User: What surface does this nanobody cover on its target, the 6-carboxy-5,6,7,8-tetrahydropterin synthase of Candidatus Vesicomyosocius?

Target: MFVLKIVTDFASAHSLRNYPGDCSRLHGHNWQVEVMVGSKELNNNGIVIDFRDIKKQTKTVVKRLDHQYLNKIVPFDKLNPTSENLAKYFFDEVGRLININDVKVKAVTIWETSRVSVTYSQGDL

Starting nanobody: EVQLVESGGGLVQAGGSLRLSCAASGRTFSDYIMGWFRQAPGKERTFVARINDDSTLIYYADSVKGRFTISRDNAKNTVYLQMNSLKPEDTAIYYCAAFDINIPGGDFQYWGQGTQVTVSS

A model of the two together, with the target as the first chain:
């Protein structure tokens, strides 16, 4: 199994609904997004997928959230914009753009700060 | 919103070829992943092929790999399906479909009326 990783980032603000403490108030992060794409097979050029294609599709999703107040963006207008829900959001949305047969998004990691992160995957990493 | 019109269907003998076209009108064509689906008599609509905005990610159903080629011309707002080595099992109504890449949680939302392909033995 080959696993490719790209990293990109965006800046946005959020507040957590019904959460005790400071995270219930409006605050911002420079979010880091890691997308892991996997495959058992290589194409005729000896690669799984061009890193630039993964990055392009990830940035299409990033563009929806970058420089925004996440609580006003579907689905976070109803779903709490937690790091967990962001990780799943990117997993699902990037997958819709790139998944083909054996080439699939395997995991997404969201770094809320340089010290803490959440990874979402649908099975063994 | 986009409107889709398929053309190029018809009757062809087994082993023959057809090229389907789908003309799109309305919003910016480059915002869409384009796809072809087919529905055989008495069966559910099934996936055939799809192509992303810049043709770098192209997907085929296993049943058509090596025989069918999807392509697009963004200057003409048109997507194509070249069908070679046609089999009687390829007989179906072929639908063009579009998927807006900017809509979260989206699936193919816009559909043409379909074009009949009939492959005789």
């Amino acid at each position: 199994m080959f696993v490719l990783k790209i990293v990109t980032d965006f800046a946005s603000a959020h507040s957590l609904r019904n959460y005790p403490g400071d995270c219930s108030r409006l605050h911002g992060h420079n979010w880091q997004v890691e997308v892991m794409v996997g495959s058992k097979e290589l194409n005729n050029n000896g690669i799984v997928i061009d890193f630039r294609d993964i990055k392009k599709q990830t940035k299409t999703v990033v563009k929806r959230l970058d420089h925004q107040y996440l609580n006003k963006i579907v689905p976070f207008d109803k779903l709490n914009p937690t790091s967990e829900n962001l990780a799943k959001y990117f997993f699902d949305e990037v997958g819709r753009l790139i998944n083909i047969n054996d080439v699939k998004v395997k995991a997404v990691t969201i770094w809320e700060t340089s010290r803490v992160s959440v990874t979402y995957s649908q099975g063994d990493l | 919103e986009v409107q889709l019109v398929e053309s190029g269907g018809g009757l062809v003998q087994a082993g023959g070829s057809l090229r389907l076209s789908c003309a799109a009108s309305g919003r910016t064509f480059s915002d869409y992943i384009m796809g072809w689906f087919r529905q055989a008599p008495g069966k559910e609509r099934t996936f055939v092929a799809r192509i992303n905005d810049d043709s770098t990610l192209i997907y085929y159903a296993d049943s058509v790999k090596g025989r069918f080629t999807i392509s697009r011309d963004n200057a003409k707002n048109t997507v194509y399906l070249q069908m070679n080595s046609l089999k009687p099992e390829d007989t179906a109504i072929y639908y063009c479909a579009a998927f807006d890449i900017n809509i979260p949680g989206g699936d193919f939302q816009y559909w043409g009326q379909g074009t009949q392909v009939t492959v005789s033995s």

Reply: It covers a mostly helical patch, with charged residues such as K56, R64, E93 and R96 around nonpolar ones such as I49, L97 and I98. Numbering is sequential along each chain, with no antibody scheme. All structures here, and all verdicts on whether binding rises, falls or holds, come from computation rather than measurement.

In the binder's CDR2, D53 and D54 form salt bridges with target K56, L57 rests against target I49, Q57 and I98, and R50 and Y59 hydrogen-bond to the target's backbone. In CDR3, I101 lies against target T60 and L97, and P104 against target R64 and Y89.

User: Each round swaps binder residues in the reference, the best design so far. Does N102D with G106E give the target a stronger partner than the starting design?

Reply: No, an equivalent one is predicted, so the reference stays. Before and after, position 102 only grazes target T60 and R64, and position 106 only grazes R96. Although acids might suit those arginines, the new salt bridge to R96 comes from binder D107, while binder P104 loses touch with R64.

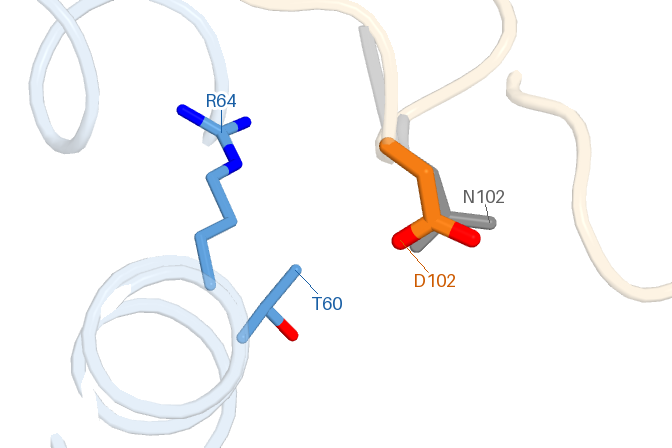
N102D near target T60 and R64, with the old side chain gray, the new one orange and target residues blue. In every panel, a dashed line is a polar contact in that particular model; a bond that most other predictions lack is treated as absent in the text.

User: What do P104F and G105N do to the strength of the complex?

Reply: They are predicted to strengthen it, and this becomes the reference. Proline lay against target R64 and Y89, whereas phenylalanine spreads across V74, P75, Y89 and E93, a largely nonpolar spot suited to a broad ring. Binder N105 keeps glycine's backbone hydrogen bond to target E93 and adds one to R96. Binder I103 also gains a backbone bond to target R64. Either swap could be responsible, or both.

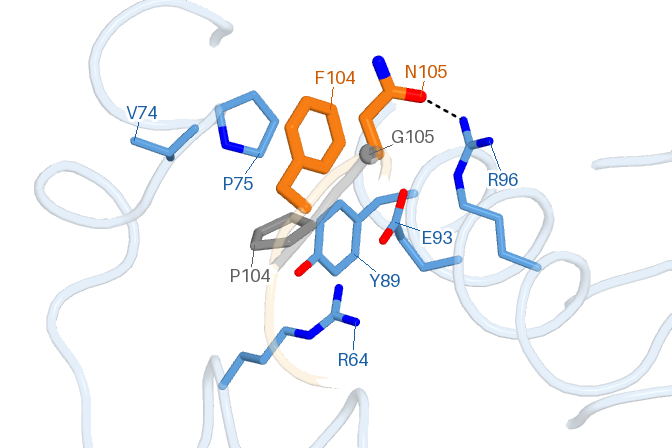
P104F and G105N with target R64, V74, P75, Y89, E93 and R96.

User: Relative to that reference, is the L57I and Y59F variant tighter or looser?

Reply: Far looser, by prediction. In the reference, binder L57 touches target I49 and Q57, and binder Y59 touches I100. The variant cannot be placed reliably, so its contacts are unknown. Moving a branch point and removing a hydroxyl are modest changes, and the old contacts do not explain so large a loss.

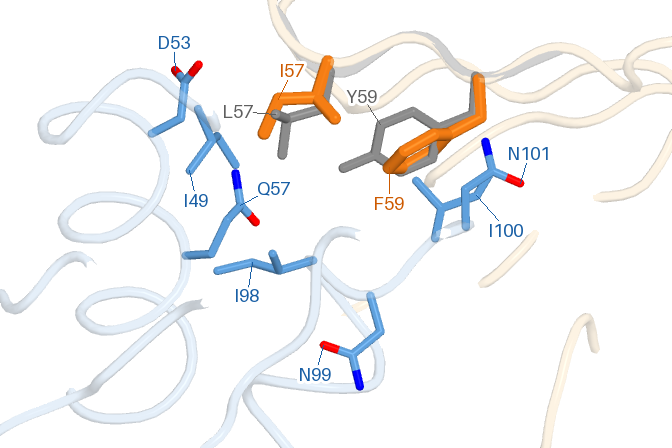
L57I and Y59F laid onto the earlier design's pose, near target I49, Q57, I98 and I100.

User: Tell me whether F104L gains or loses affinity.

Reply: It loses a great deal of predicted affinity, and no dependable binding arrangement emerges. Leucine is still hydrophobic, but it is smaller and lacks a flat face. The ring's coverage of target V74, P75, Y89 and E93 therefore seems to matter more than greasiness alone.

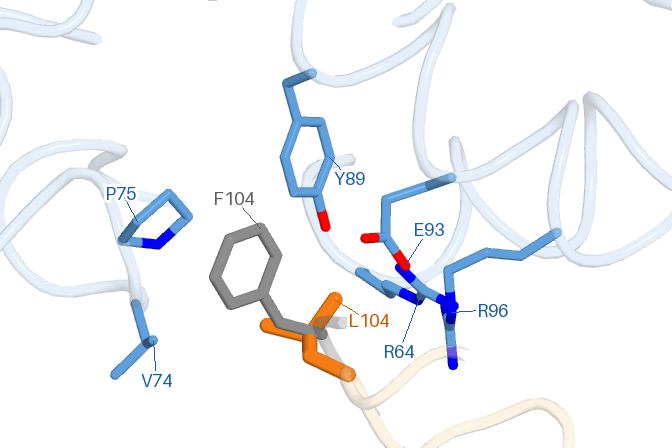
F104L with target V74, P75, Y89 and E93.

User: What does Y59D together with F104L do to affinity?

Reply: It sharply reduces predicted affinity, again leaving the placement uncertain. Aspartate puts a charge where tyrosine met the nonpolar target I100. However, F104L causes such a loss by itself, so this round says little about Y59D.

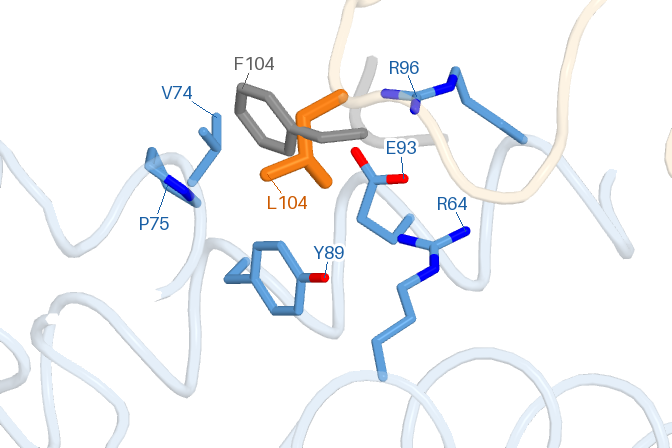
F104L, one of the two swaps, with target V74, P75, Y89 and E93.

User: Compared with the reference, does N102R improve binding?

Reply: No, predicted binding declines. Asparagine and arginine both hydrogen-bond to target R64 through their backbone, so the longer side chain adds no contact. Positive charge beside R64 may be unwelcome, which fits the earlier tolerance of aspartate here alongside G106E.

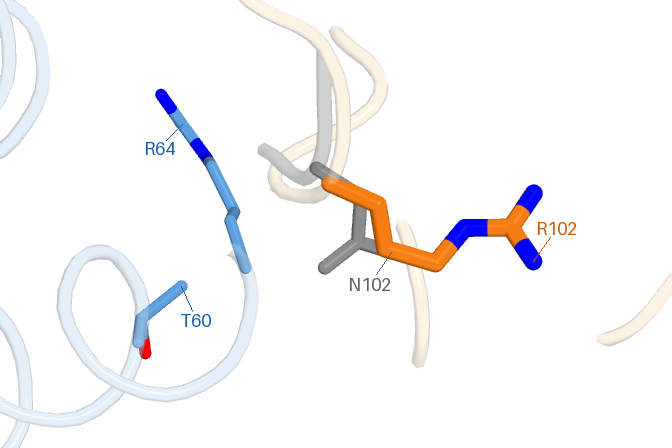
N102R beside target T60 and R64.

User: Does G106Q give the target a stronger partner?

Reply: No, a weaker one in the model. Glutamine, like glycine, hardly reaches target R96. Elsewhere, binder L57 gains contact with target I98, but binder I103 loses its backbone bond to R64. The loop may shift without glycine, although G106E was tolerated with N102D in the starting loop, so glycine is not a general requirement.

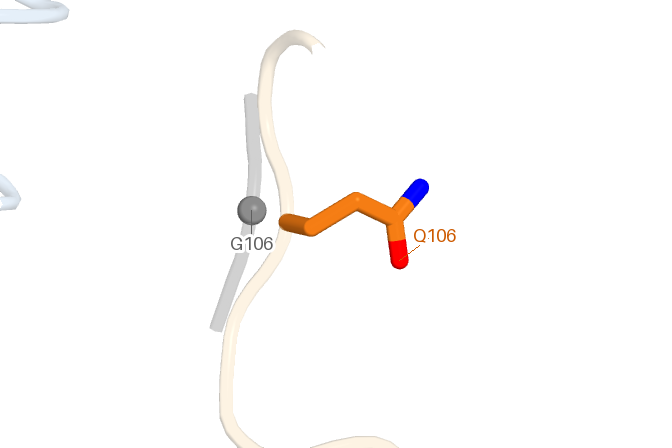
G106Q, with no target residue close enough to be drawn.

User: What do L57K and Y59W do to the strength of the complex?

Reply: They weaken it greatly in the prediction, which yields no trustworthy docking. Lysine brings charge to where leucine met target I49 and Q57, and tryptophan adds bulk where tyrosine met I100. Either could be a poor fit, and this round cannot separate them.

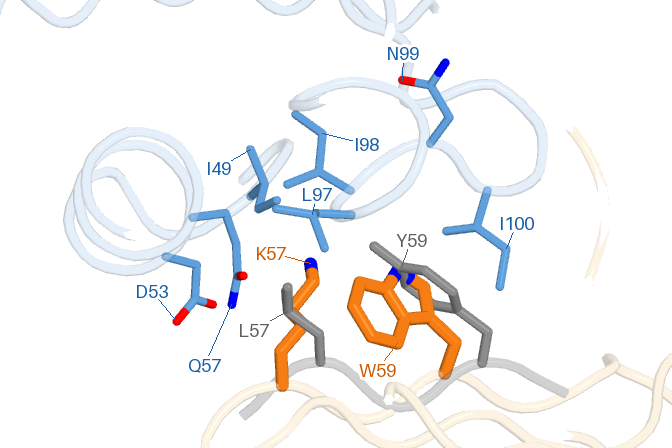
L57K and Y59W near target I49, Q57, I98 and I100.

User: Is the variant with L57F and F104P tighter or looser?

Reply: It is expected to be much looser, with no settled position on the target. Returning to proline removes the ring that covered target V74, P75, Y89 and E93. The starting design does dock with proline there, so the larger residue at binder position 57, beside target I49 and Q57, may share the blame.

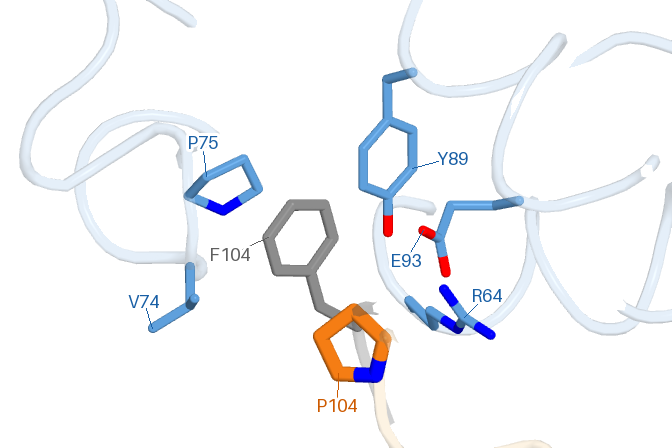
F104P laid onto the earlier design's pose, with target R64, V74, P75, Y89 and E93.

User: Does N105H gain or lose affinity?

Reply: It loses heavily in computed affinity, and its placement becomes unreliable. Asparagine bonded to target E93 through its backbone and also to R96. Histidine can form hydrogen bonds too, but its bulkier, rigid ring may not fit the same space.

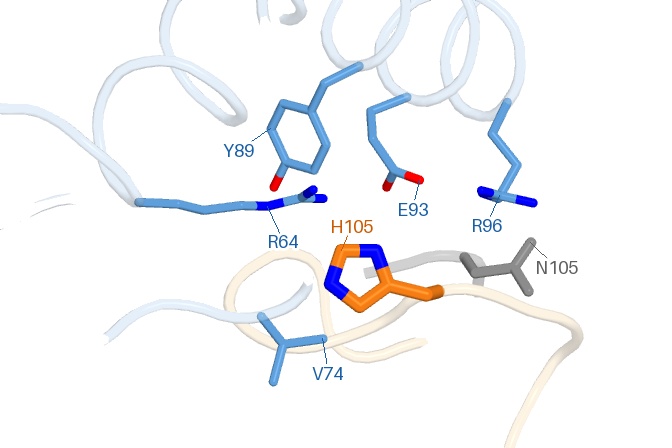
N105H with target Y89, E93 and R96.

User: What does D54G do to affinity?

Reply: It raises predicted affinity, and the variant becomes the reference. Aspartate formed a salt bridge with target K56, while glycine makes no lasting contact, so the contacts do not explain the gain. Binder D53 still pairs with K56, which perhaps made the neighboring acid redundant. Glycine may also let the CDR2 turn relax.

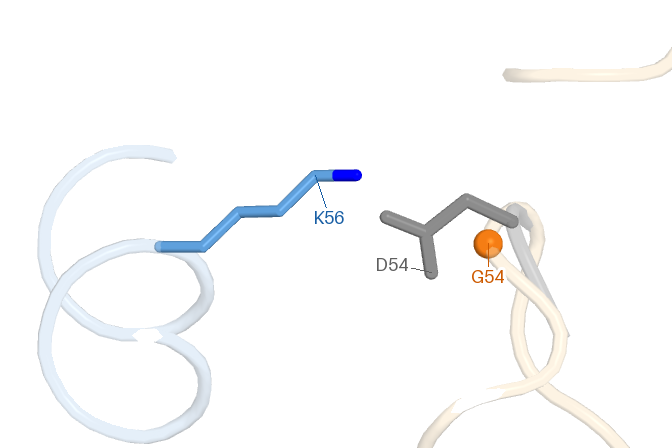
D54G beside target K56.

User: Against this new reference, does R50E with I103N improve binding?

Reply: No, modelled binding declines steeply, and no credible arrangement is found. Binder R50 donated a hydrogen bond to the backbone of target R96, which a glutamate side chain cannot ordinarily do. Binder I103 bonded to target R64 through its backbone, which asparagine could in principle preserve. That makes R50E a plausible cause, though it is not isolated.

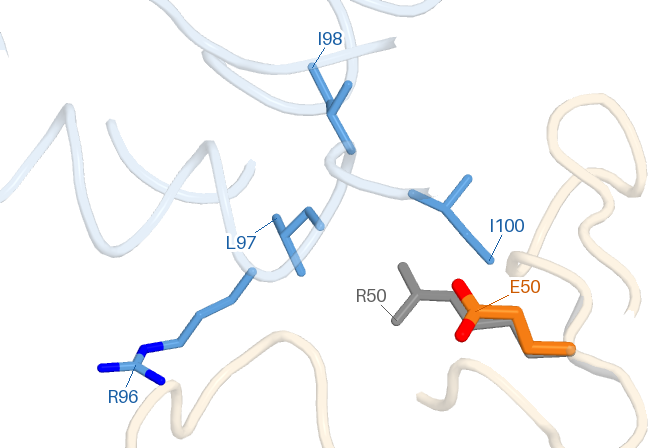
R50E laid onto the earlier design's pose, near target R96, L97, I98 and I100.

User: Do T56K and N105E give the target a stronger partner?

Reply: No, a far weaker one is predicted. Binder T56 nestled against target D53 and hydrogen-bonded to it, whereas lysine scarcely reaches it. Binder E105 keeps the backbone bond to target E93 but loses the bond to R96. Both swaps offer an opposite charge, yet neither forms a salt bridge.

New contacts appear elsewhere, with target R96, L97 and I98. However, binder D53 loses target K56, and binder N102 and I103 lose their backbone bonds to R64, suggesting that the interface shifts.

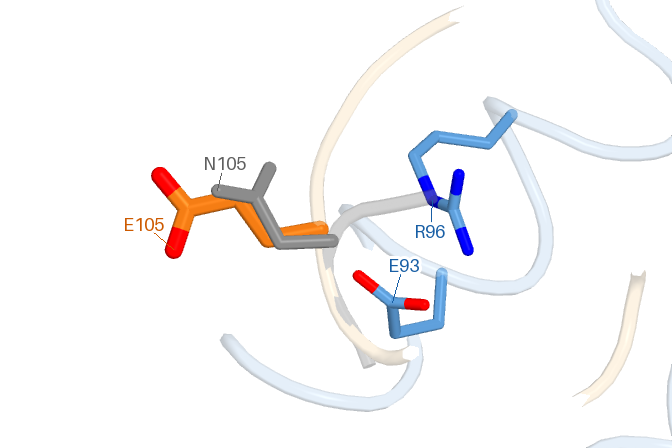
N105E with target E93 and R96.

User: What do T56S and F104P do to the strength of the complex?

Reply: They weaken it greatly, according to the model. Serine keeps the hydrogen bond to target D53 but, lacking threonine's methyl group, loses the close packing. Proline leans on target R64 and leaves V74, P75, Y89 and E93 uncovered. Binder N52 gains a bond to the backbone of target L97, while binder N102 and I103 lose theirs to R64. Losing the ring is a likely cause, given F104L, but T56S may contribute.

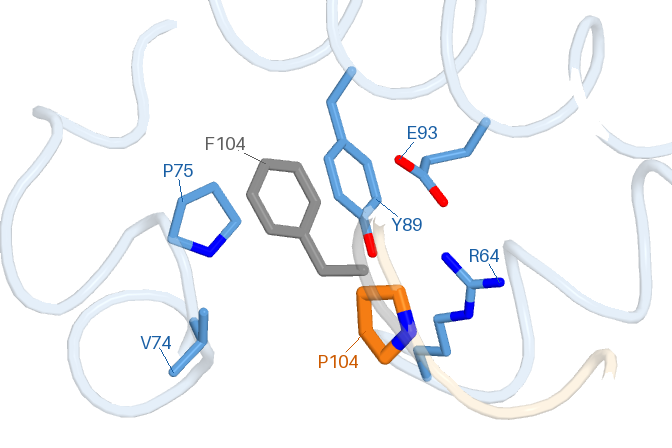
F104P with target R64, V74, P75, Y89 and E93.

User: Is F104W tighter or looser than the reference?

Reply: Neither; predicted affinity roughly matches, and phenylalanine stays. Tryptophan covers the same target residues, V74, P75, Y89 and E93, although binder I103 loses its backbone bond to R64. The spot appears to accept either aromatic side chain without rewarding extra size.

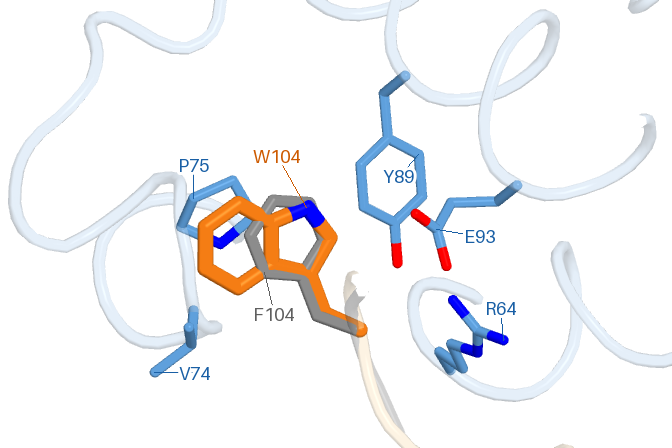
F104W with target R64, V74, P75, Y89 and E93.

User: Tell me whether I103Q with G106Y gains or loses affinity.

Reply: It loses much of its expected affinity and cannot be positioned with confidence. Binder I103 met target R64 through its backbone, and G106 only skimmed R96, so no side-chain contact accounts for this. The swaps may alter the shape of CDR3, and G106Q alone was already unfavorable.

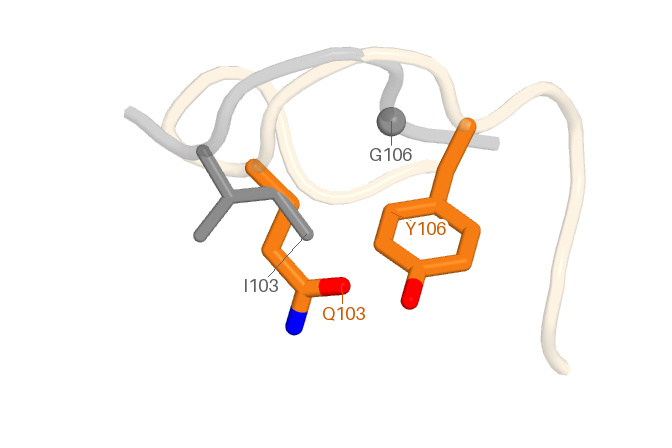
I103Q and G106Y, with no target residue close enough to be drawn.

User: What do I103Y and F104W do to affinity?

Reply: They reduce predicted affinity. Tyrosine retains the backbone bond to target R64, and tryptophan still covers V74, P75, Y89 and E93. Since F104W alone was about neutral, I103Y is the likely cause, at least beside tryptophan. The contacts do not show why.

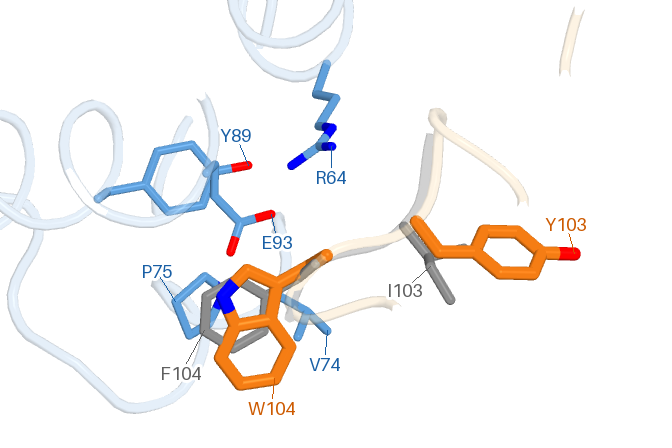
F104W and I103Y with target R64, V74, P75, Y89 and E93.

User: Compared with the reference, do D53E and Y59G improve binding?

Reply: Yes, predicted binding improves, and this becomes the reference. At binder position 53, the longer glutamate trades a salt bridge with target K56 for a hydrogen bond to Q57. At position 59, tyrosine's contact with target I100 gives way to a faint brush with I100 and N101, while binder L57 gains contact with I98. Removing the ring may let CDR2 settle closer, but neither swap can be credited alone.

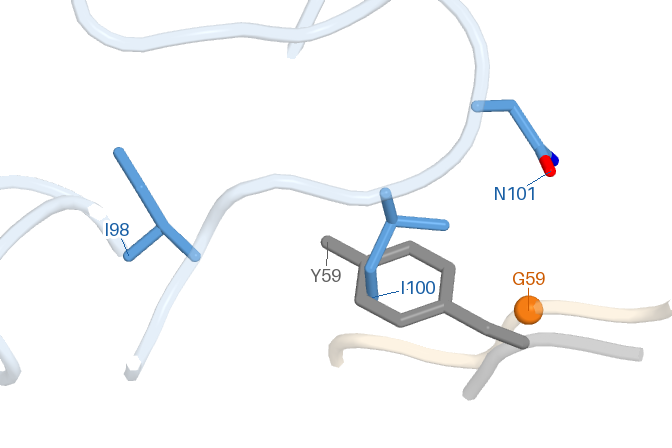
Y59G near target I98, I100 and N101.

User: Which design comes out best overall?

Reply: The one carrying D53E, D54G, Y59G, P104F and G105N. It is predicted to bind far better than the start, with a confidently modelled interface.

Final nanobody: EVQLVESGGGLVQAGGSLRLSCAASGRTFSDYIMGWFRQAPGKERTFVARINEGSTLIGYADSVKGRFTISRDNAKNTVYLQMNSLKPEDTAIYYCAAFDINIFNGDFQYWGQGTQVTVSS

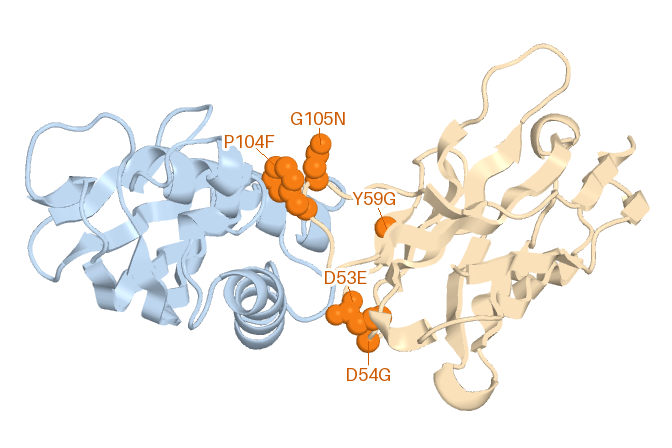
The whole final complex, with the target pale blue, the binder pale orange and side chains that differ from the start as orange spheres.

User: What does this target want from a binder?

Reply: In CDR3, the predictions favor an aromatic side chain at 104, phenylalanine or tryptophan, over target V74, P75, Y89 and E93. They favor a compact asparagine at 105, bonding to target E93 and R96. The design also keeps isoleucines at 101 and 103, whose backbones bond to target R64, with binder I101 and CDR1's I33 both against target L97.

In CDR2, they favor keeping R50 for the backbone of target R96, T56 for target D53, and L57 for target I49, Q57 and I98, although these were only changed in paired swaps. Glycine is preferred at 54, and E53 with G59 as a pair, so the salt bridges to target K56 appear dispensable.

The predictions argue against leucine at binder position 104, histidine at 105, arginine at 102 and glutamine at 106, and less directly against proline at 104 and tyrosine at 103. They give little support to adding a charge merely because an opposite one lies nearby.